Tuning an antibody Fv against a DUF1844 protein

The surface this antibody covers on the DUF1844 domain-containing protein of an Acidobacteriota bacterium runs from an N-terminal tail, across a largely nonpolar helical face edged with charged residues, to a proline-rich loop. Nothing here was measured: every structure and every effect on binding is computed by a model.

Target sequence: MADQPQITFTLFVLSLAASAEIHLGSLPPPGSDKPQPPNLKAASHLIEVLAMLKDKTSGNLDEDEERRVDSVLYDLRLRFVEASGGEKRVVEP

Starting antibody: VH: EVQLQQSGPELVRPGASMKISCKASGYTITGYSMNWVKQSHGKNLEWIGLIIPRYDYTSYNQKFKGKATLTVDKSSSTAYMELLSLTSEDSAVYYCARGSIYSFNSNYLAYWGQGTTLTVSS VL: QAVVTQESALTTSPGETVTLTCRSSTGAITTSDGVNWVQEKPDHLFTGLIGGTSNRLPGVPARFSGSLIGDKAALTITGAQTEDEAIYFCALNVNNQFVFGGGTKLTVL

Co-folded model of the target and the binder:
């Protein structure tokens, strides 16, 4: 029986983040080296799912898990604004 | 095409540490995971762990926690595995292998490095 | 901990169909086990063949196919060629972790 990772929540969050990034056009889909045109509706939906997961787990995450989900949401929202034709936002040059 | 070029063979003393490099070319490393595998006695394979450069995430086989440390230098497209407190049981051939970062059971080891032979000799 | 078992050796002839199997000590192998098949040729030349039980990886000849047969995972080589002489490993991939089998030495005479 393989040892389940101690941070199974984190792995799930990263899987959703990767899916959102594919829809944002910042990550190529599996089996391709080319990003696809953005699907902002699908990307927004996945970001909303992640936001819901953060809300539902509030007070129930360890420090690393909380930091990870916050960082993922921040980065995805920034990339969403960039993909939607908004002005580029420099978070950290 | 996709290539994973590992550092050359190493002969080290027991108790030492050493770092194996794996330079990736022909693809963008932040789109994939890098897995590490140990081959003992020219035969048995053991998965050591993986690193996902896009998210700075590592996962280790419990057997190798405390023995191996995985890092990546994104600017040079090079993954590293450091092995600590070496013993004769660490003598093996070590491989890097590119995997996926999608879904839990979709980690496909399509491309492998040429292997790095480590000999730990008293 | 799962033990993944493969035939230690198999012999076939050019043009024949050969099937290599992979079983788990923890029960029947399913698609959720994410089976990989990997080929090792002389001088540590490793190539991925199959991922996700049946998905042929880039550049892999069509004669290689992966499937489930009963409780086991299977790699079938339809019309084996002399260059297919190699060691073949299966691996289960669960929660991004791998457990490898002991490998099958395939001889093509």
């Amino acid at each position: 029986m393989a040892d389940q990772p101690q941070i199974t929540f984190t792995l799930f969050v990263l899987s959703l983040a990767a899916s959102a990034e594919i829809h944002l056009g910042s990550l190529p889909p599996p089996g391709s080296d080319k990003p696809q045109p953005p699907n902002l509706k699908a990307a927004s939906h996945l970001i909303e799912v992640l936001a819901m997961l953060k809300d539902k787990t509030s007070g129930n995450l360890d420090e690393d898990e909380e930091r990870r989900v916050d960082s993922v949401l921040y980065d995805l929202r920034l990339r969403f604004v960039e993909a939607s034709g908004g002005e580029k936002r420099v978070v950290e040059p | 095409e996709v290539q994973l070029q590992q550092s050359g063979p190493e002969l080290v003393r027991p108790g030492a540490s050493m770092k194996i490099s794996c330079k990736a070319s022909g693809y963008t490393i932040t789109g994939y995971s890098m897995n590490w595998v140990k081959q003992s006695h020219g035969k048995n394979l053991e998965w050591i762990g993986l690193i996902i450069p896009r998210y700075d995430y590592t996962s280790y086989n419990q057997k190798f926690k405390g023995k191996a440390t995985l890092t990546v230098d994104k600017s040079s497209s090079t993954a590293y595995m450091e092995l600590l407190s070496l013993t004769s049981e660490d003598s093996a051939v070590y491989y890097c292998a590119r995997g996926s970062i999608y879904s839990f059971n979709s980690n496909y080891l399509a491309y492998w490095g040429q292997g790095t032979t480590l000999t730990v000799s008293s | 901990q799962a033990v993944v078992t493969q035939e230690s050796a198999l012999t076939t002839s050019p043009g024949e169909t050969v099937t290599l199997t992979c079983r788990s000590s923890t029960g029947a192998i399913t698609t959720s086990d994410g089976v990989n098949w990997v080929q090792e040729k002389p001088d540590h030349l490793f190539t991925g063949l199959i991922g996700g039980t049946s998905n042929r990886l880039p550049g892999v000849p069509a004669r290689f196919s992966g499937s489930l047969i009963g409780d086991k995972a299977a790699l079938t080589i339809t019309g084996a060629q002399t260059e297919d002489e190699a060691i073949y490993f299966c691996a289960l991939n669960v929660n991004n972790q791998f457990v490898f089998g002991g490998g099958t030495k395939l001889t093509v005479l």

Antibody residues carry H: for the heavy chain or L: for the light chain, and target residues have no prefix. Numbering is sequential along each chain. Each variant is compared with the working design, the best so far.

L:Asn95, in CDR-L3, only grazes Pro5 and Leu11. Does tyrosine in place of L:Asn95 strengthen the antibody's hold on the target?

Prediction: Yes, modelled binding strengthens greatly, and this becomes the working design. The tyrosine lies against Pro5, Gln6, Ile7 and Leu11, probably covering nonpolar surface that asparagine could hardly reach. Elsewhere, H:Arg98 gains a salt bridge to Asp33, and H:Tyr108 meets Pro30 and Gly31.

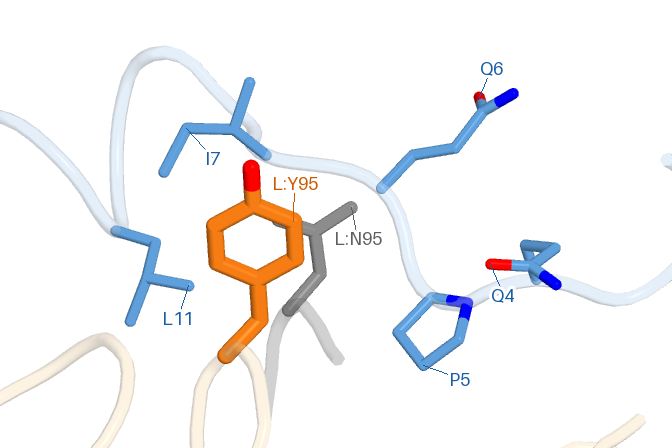
Tyrosine in place of L:Asn95 near Pro5, Gln6, Ile7 and Leu11, with the old side chain gray, the new one orange and target residues blue. In every panel, a dashed line is a polar contact in that particular model; some don't hold up in repeat predictions, and the text doesn't count them.

H:Gly31 brushes Leu27, and L:Val94 brushes Pro5. Do serine in place of H:Gly31 and isoleucine in place of L:Val94 reduce affinity?

Prediction: No, they raise predicted affinity, and both are kept. The serine rests on Pro28, the isoleucine meets Pro5 more fully, and H:Tyr32 gains a hydrogen bond to the Ser32 backbone. Either slightly larger residue may be filling a gap.

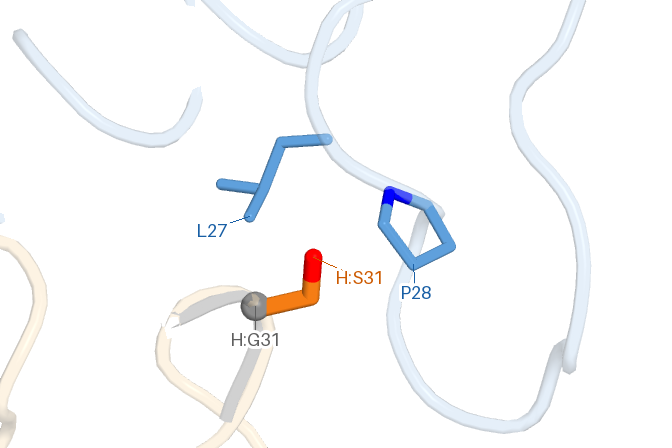
Serine in place of H:Gly31, with Leu27 and Pro28.

H:Tyr55 touches Leu14 and Glu21 and hydrogen-bonds to Glu21, the Ala18 backbone and, through its own backbone, Arg68. L:Tyr95 covers Pro5 through Ile7. What would you anticipate from aspartate in place of H:Tyr55 and serine in place of L:Tyr95?

Prediction: A steep decline in computed binding. The aspartate keeps only Leu14 and the Arg68 bond, the serine has no lasting contact, and H:Arg54 lets go of Ser26 and Leu27. Removing both rings probably uncovers separate parts of the site.

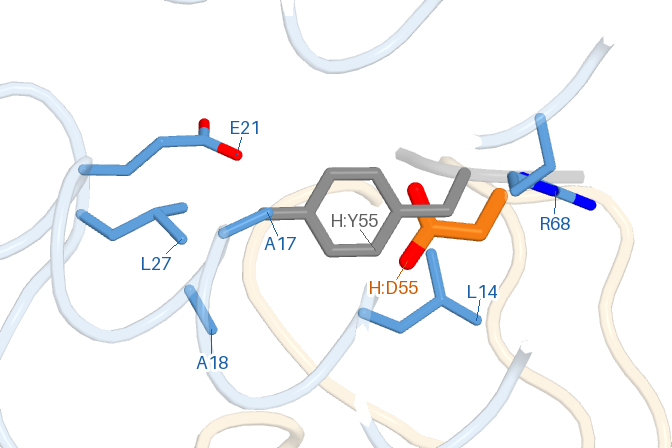
Aspartate in place of H:Tyr55, with Leu14, Ala18, Glu21 and Arg68.

In CDR-H3, H:Tyr102 contacts Ser19 and Pro30, while H:Tyr108 contacts Pro30 and Gly31. Is the variant with leucine in place of H:Tyr102 and serine in place of H:Tyr108 an upgrade or a downgrade?

Prediction: Neither; it is a sideways move in the model and is not kept. The leucine meets Leu14, the serine loses touch, and H:Tyr55 settles against Ala18. These new contacts may offset those lost at the loop.

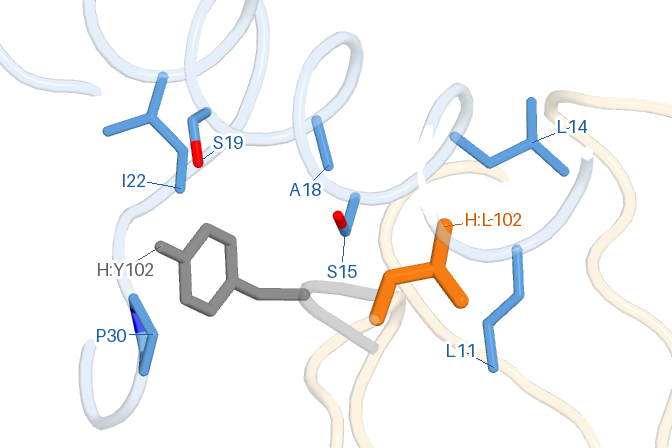
Leucine in place of H:Tyr102, with Leu14, Ser19, Ile22 and Pro30.

In CDR-H2, H:Arg54 forms a salt bridge with Glu21, leans on Leu27 and hydrogen-bonds to the Ser26 backbone, while sitting near the like-charged Arg79. H:Tyr57 covers Thr10 and Leu14. How does predicted affinity change with threonine in place of H:Arg54 and aspartate in place of H:Tyr57?

Prediction: Predicted affinity falls sharply. The antibody shifts on the target, the threonine finds no stable partner, and the aspartate pairs with Arg68. That new salt bridge apparently cannot repay the lost contacts.

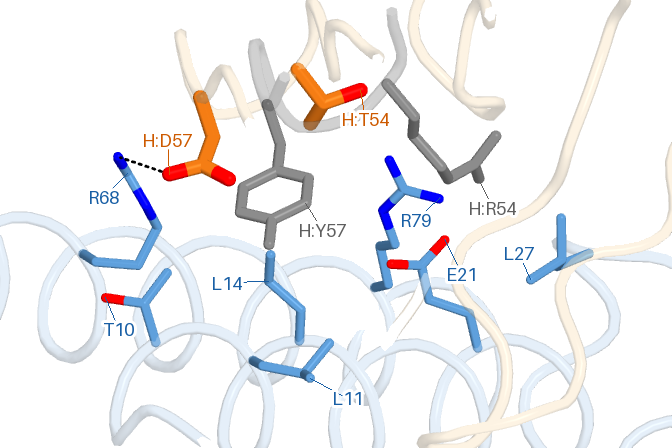
Aspartate in place of H:Tyr57 and threonine in place of H:Arg54, with Thr10, Leu14, Glu21, Leu27 and Arg68.

H:Phe104, in CDR-H3, nestles against Ile7, Phe12 and Ser15. Would aspartate in place of H:Phe104 hurt the antibody's grip?

Prediction: Yes, it is expected to weaken binding. The aspartate stays out of contact, and the antibody also loses interactions with Pro5, Pro28 and Ser32. A carboxylate is costly to strip of water and probably suits this mostly nonpolar patch poorly.

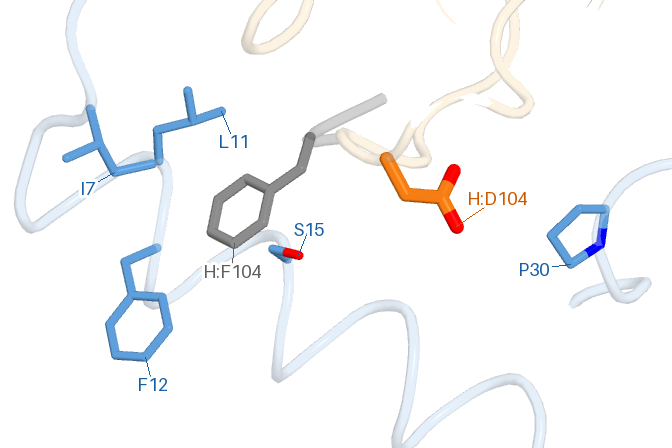
Aspartate in place of H:Phe104, with Ile7, Leu11, Phe12 and Ser15.

H:Tyr32, in CDR-H1, rests on Pro28 and bonds to the Ser32 backbone, while L:Asn96 hardly reaches Leu11. Do phenylalanines in place of H:Tyr32 and L:Asn96 strengthen the hold?

Prediction: No, modelled binding stays roughly where it was, and neither mutation is kept. H:Phe32 retains Pro28 without the hydrogen bond, and L:Phe96 lies against Leu11. The effects may be small, or they may cancel.

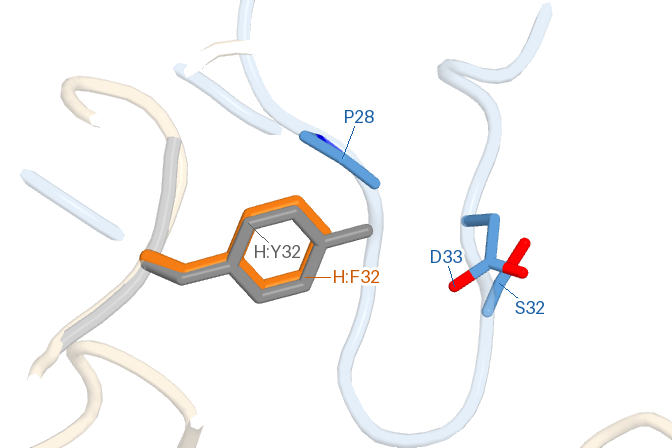
Phenylalanine in place of H:Tyr32, with Pro28, Ser32 and Asp33.

H:Tyr57 sits over Thr10 and Leu14, and H:Arg98 pairs with Asp33. Do alanines in place of H:Tyr57 and H:Arg98 reduce affinity?

Prediction: Yes, they greatly reduce computed affinity. H:Ala57 merely skims Leu14 and Arg68, the salt bridge disappears, and CDR-H1 loses contacts with the loop. Lost helix coverage, lost charge pairing or both could be responsible.

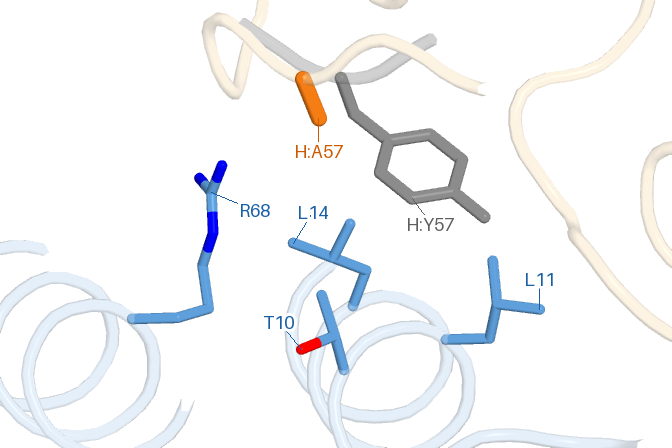
Alanine in place of H:Tyr57, with Thr10, Leu14 and Arg68.

H:Phe104 touches Ile7, Phe12 and Ser15, whereas L:Leu57, in CDR-L2, has no regular target partner. Is the variant with tryptophan in place of H:Phe104 and phenylalanine in place of L:Leu57 an upgrade or a downgrade?

Prediction: A downgrade in modelled binding. The tryptophan keeps Ile7 and Phe12 but loses Ser15, and L:Phe57 remains off the target. The larger ring may fit less well, though the light-chain mutation could act indirectly.

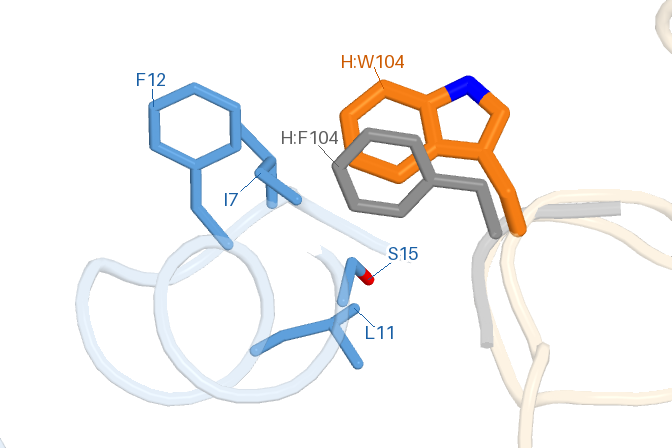
Tryptophan in place of H:Phe104, with Ile7, Phe12 and Ser15.

L:Gln97 contacts Pro5, and H:Phe104 still meets Ile7, Phe12 and Ser15. What happens to predicted affinity with proline in place of H:Phe104 and histidine in place of L:Gln97?

Prediction: Predicted affinity holds steady, and the working design is unchanged. The proline keeps only Ser15, the histidine stays on Pro5, and H:Tyr55 closes against Ala18. The contacts do not readily explain why losing the phenyl ring is tolerated here.

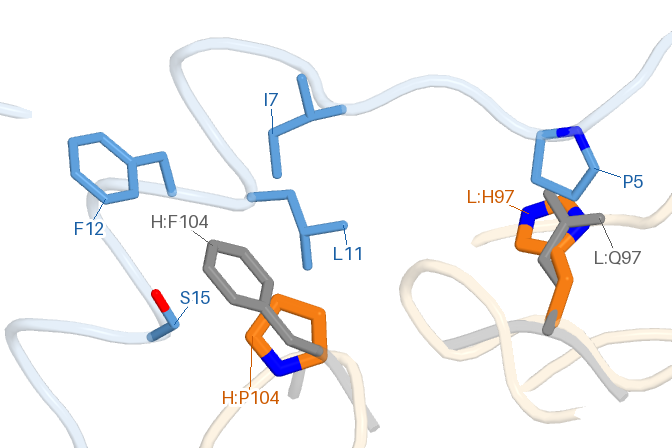
Proline in place of H:Phe104 and histidine in place of L:Gln97, with Pro5, Ile7, Phe12 and Ser15.

H:Tyr55 lies along Leu14 and Glu21, with hydrogen bonds to Ala18, Glu21 and Arg68. Would asparagine in place of H:Tyr55 hurt the grip?

Prediction: Yes, modelled binding weakens. At this position only the backbone bond to Arg68 survives, and other residues lose loop contacts even as H:Tyr102 gains some. Asparagine can form hydrogen bonds, but likely lacks the reach and broad surface that tyrosine offers the helix.

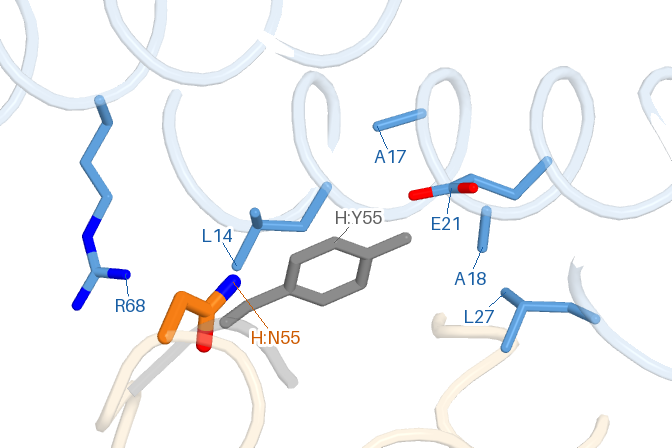
Asparagine in place of H:Tyr55, with Leu14, Ala18, Glu21 and Arg68.

H:Arg54 engages Glu21, Ser26 and Leu27 close to Arg79, and L:Tyr95 spans Pro5 through Ile7. What would you anticipate from glutamate in place of H:Arg54 and phenylalanine in place of L:Tyr95?

Prediction: A decline in expected binding. The glutamate forms a salt bridge with Arg79 but faces the negative Glu21 and gives up the loop. Since phenylalanine preserves the tail contacts, the charge reversal is the likelier cause, although it is not tested alone.

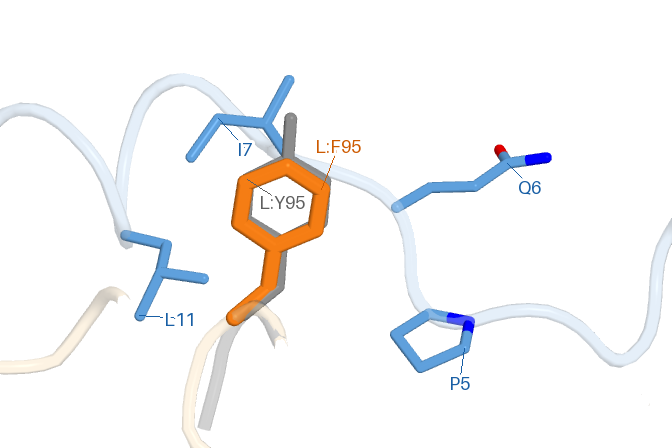
Phenylalanine in place of L:Tyr95, with Pro5, Gln6 and Ile7.

H:Tyr32 meets Pro28 and bonds to the Ser32 backbone. Does isoleucine in place of H:Tyr32 strengthen the hold?

Prediction: No, computed binding gets weaker. The isoleucine contacts Leu27 instead, H:Ser31 leaves Pro28, and H:Arg54 loses its bond to Ser26. A branched side chain may seat this loop less well than a flat ring.

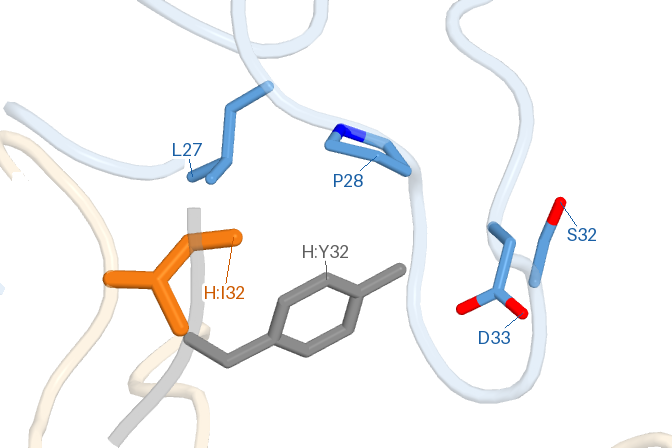
Isoleucine in place of H:Tyr32, with Leu27, Pro28 and Ser32.

L:Gln97 touches Pro5, while H:Tyr32 engages Pro28 and Ser32. Do phenylalanine in place of H:Tyr32 and asparagine in place of L:Gln97 reduce affinity?

Prediction: No, they raise predicted affinity, and both join the working design. The phenylalanine lies against Pro28 and Asp33, the asparagine keeps Pro5, and H:Tyr111 gains a hydrogen bond to Asp33. The earlier variant pairing H:Phe32 with L:Phe96 was neutral, so the gain cannot be assigned to this ring alone.

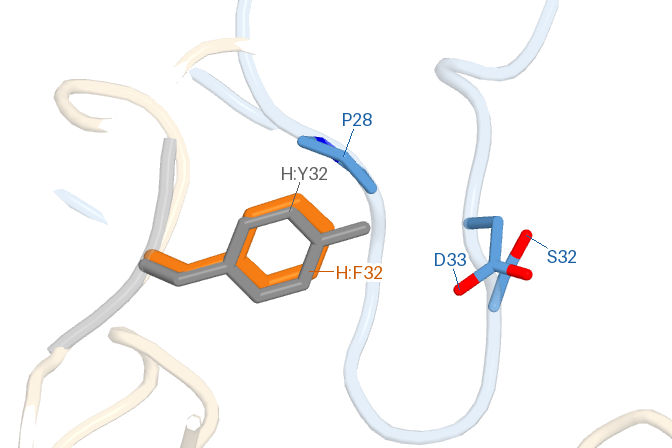
Phenylalanine in place of H:Tyr32, alongside Pro28, Ser32 and Asp33.

In CDR-H3, H:Arg98 pairs with Asp33 and H:Ser100 touches Pro30. How does predicted affinity respond to lysine in place of H:Arg98 and proline in place of H:Ser100?

Prediction: Predicted affinity falls a long way. Lysine preserves the salt bridge, but H:Pro100, H:Ser106 and H:Tyr108 no longer rest on Pro30. Proline's restricted backbone may reshape CDR-H3, though the lysine could also contribute.

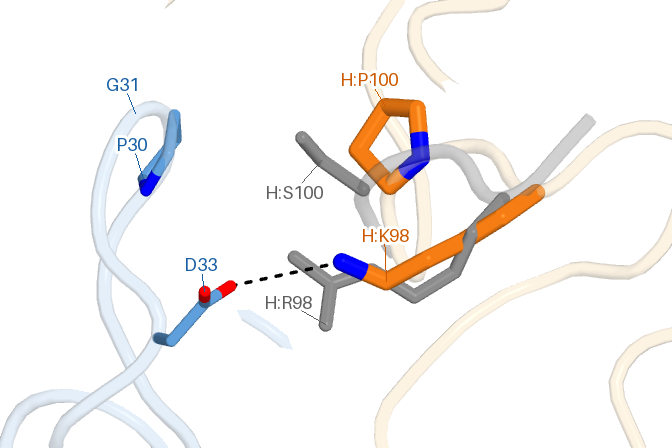
Lysine in place of H:Arg98 and proline in place of H:Ser100, with Pro30, Gly31 and Asp33.

The best design overall carries H:Ser31, H:Phe32, L:Ile94, L:Tyr95 and L:Asn97, and is predicted to bind far better than the starting antibody.

Final sequence: VH: EVQLQQSGPELVRPGASMKISCKASGYTITSFSMNWVKQSHGKNLEWIGLIIPRYDYTSYNQKFKGKATLTVDKSSSTAYMELLSLTSEDSAVYYCARGSIYSFNSNYLAYWGQGTTLTVSS VL: QAVVTQESALTTSPGETVTLTCRSSTGAITTSDGVNWVQEKPDHLFTGLIGGTSNRLPGVPARFSGSLIGDKAALTITGAQTEDEAIYFCALNIYNNFVFGGGTKLTVL

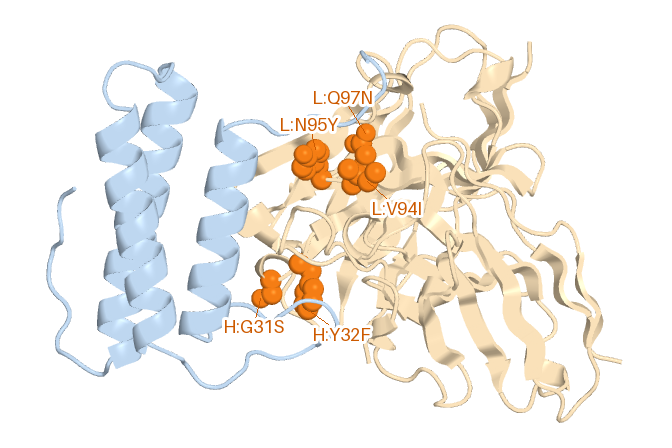
The whole final complex, with the target pale blue, the antibody pale orange and side chains that differ from the start as orange spheres.

At the target's tail, the predictions favor an aromatic ring at L:95 spanning Pro5 through Ile7, the clearest single gain. On the helical face they favor tyrosine at H:55, which combines nonpolar contact with hydrogen bonds. Paired mutations also suggest keeping H:Tyr57 over Thr10 and Leu14, and H:Arg54 opposite Glu21. At the proline-rich loop, the predictions favor a flat ring at H:32 against Pro28 and, again on paired evidence, H:Arg98 beside Asp33 and H:Ser100 beside Pro30.

The model disfavors short polar residues at H:55, isoleucine at H:32 and negative charge at H:104, where a nonpolar residue no larger than phenylalanine looks safest. Proline at H:100 is suspect, as is trading established CDR-H2 contacts for a new salt bridge to Arg68 or Arg79.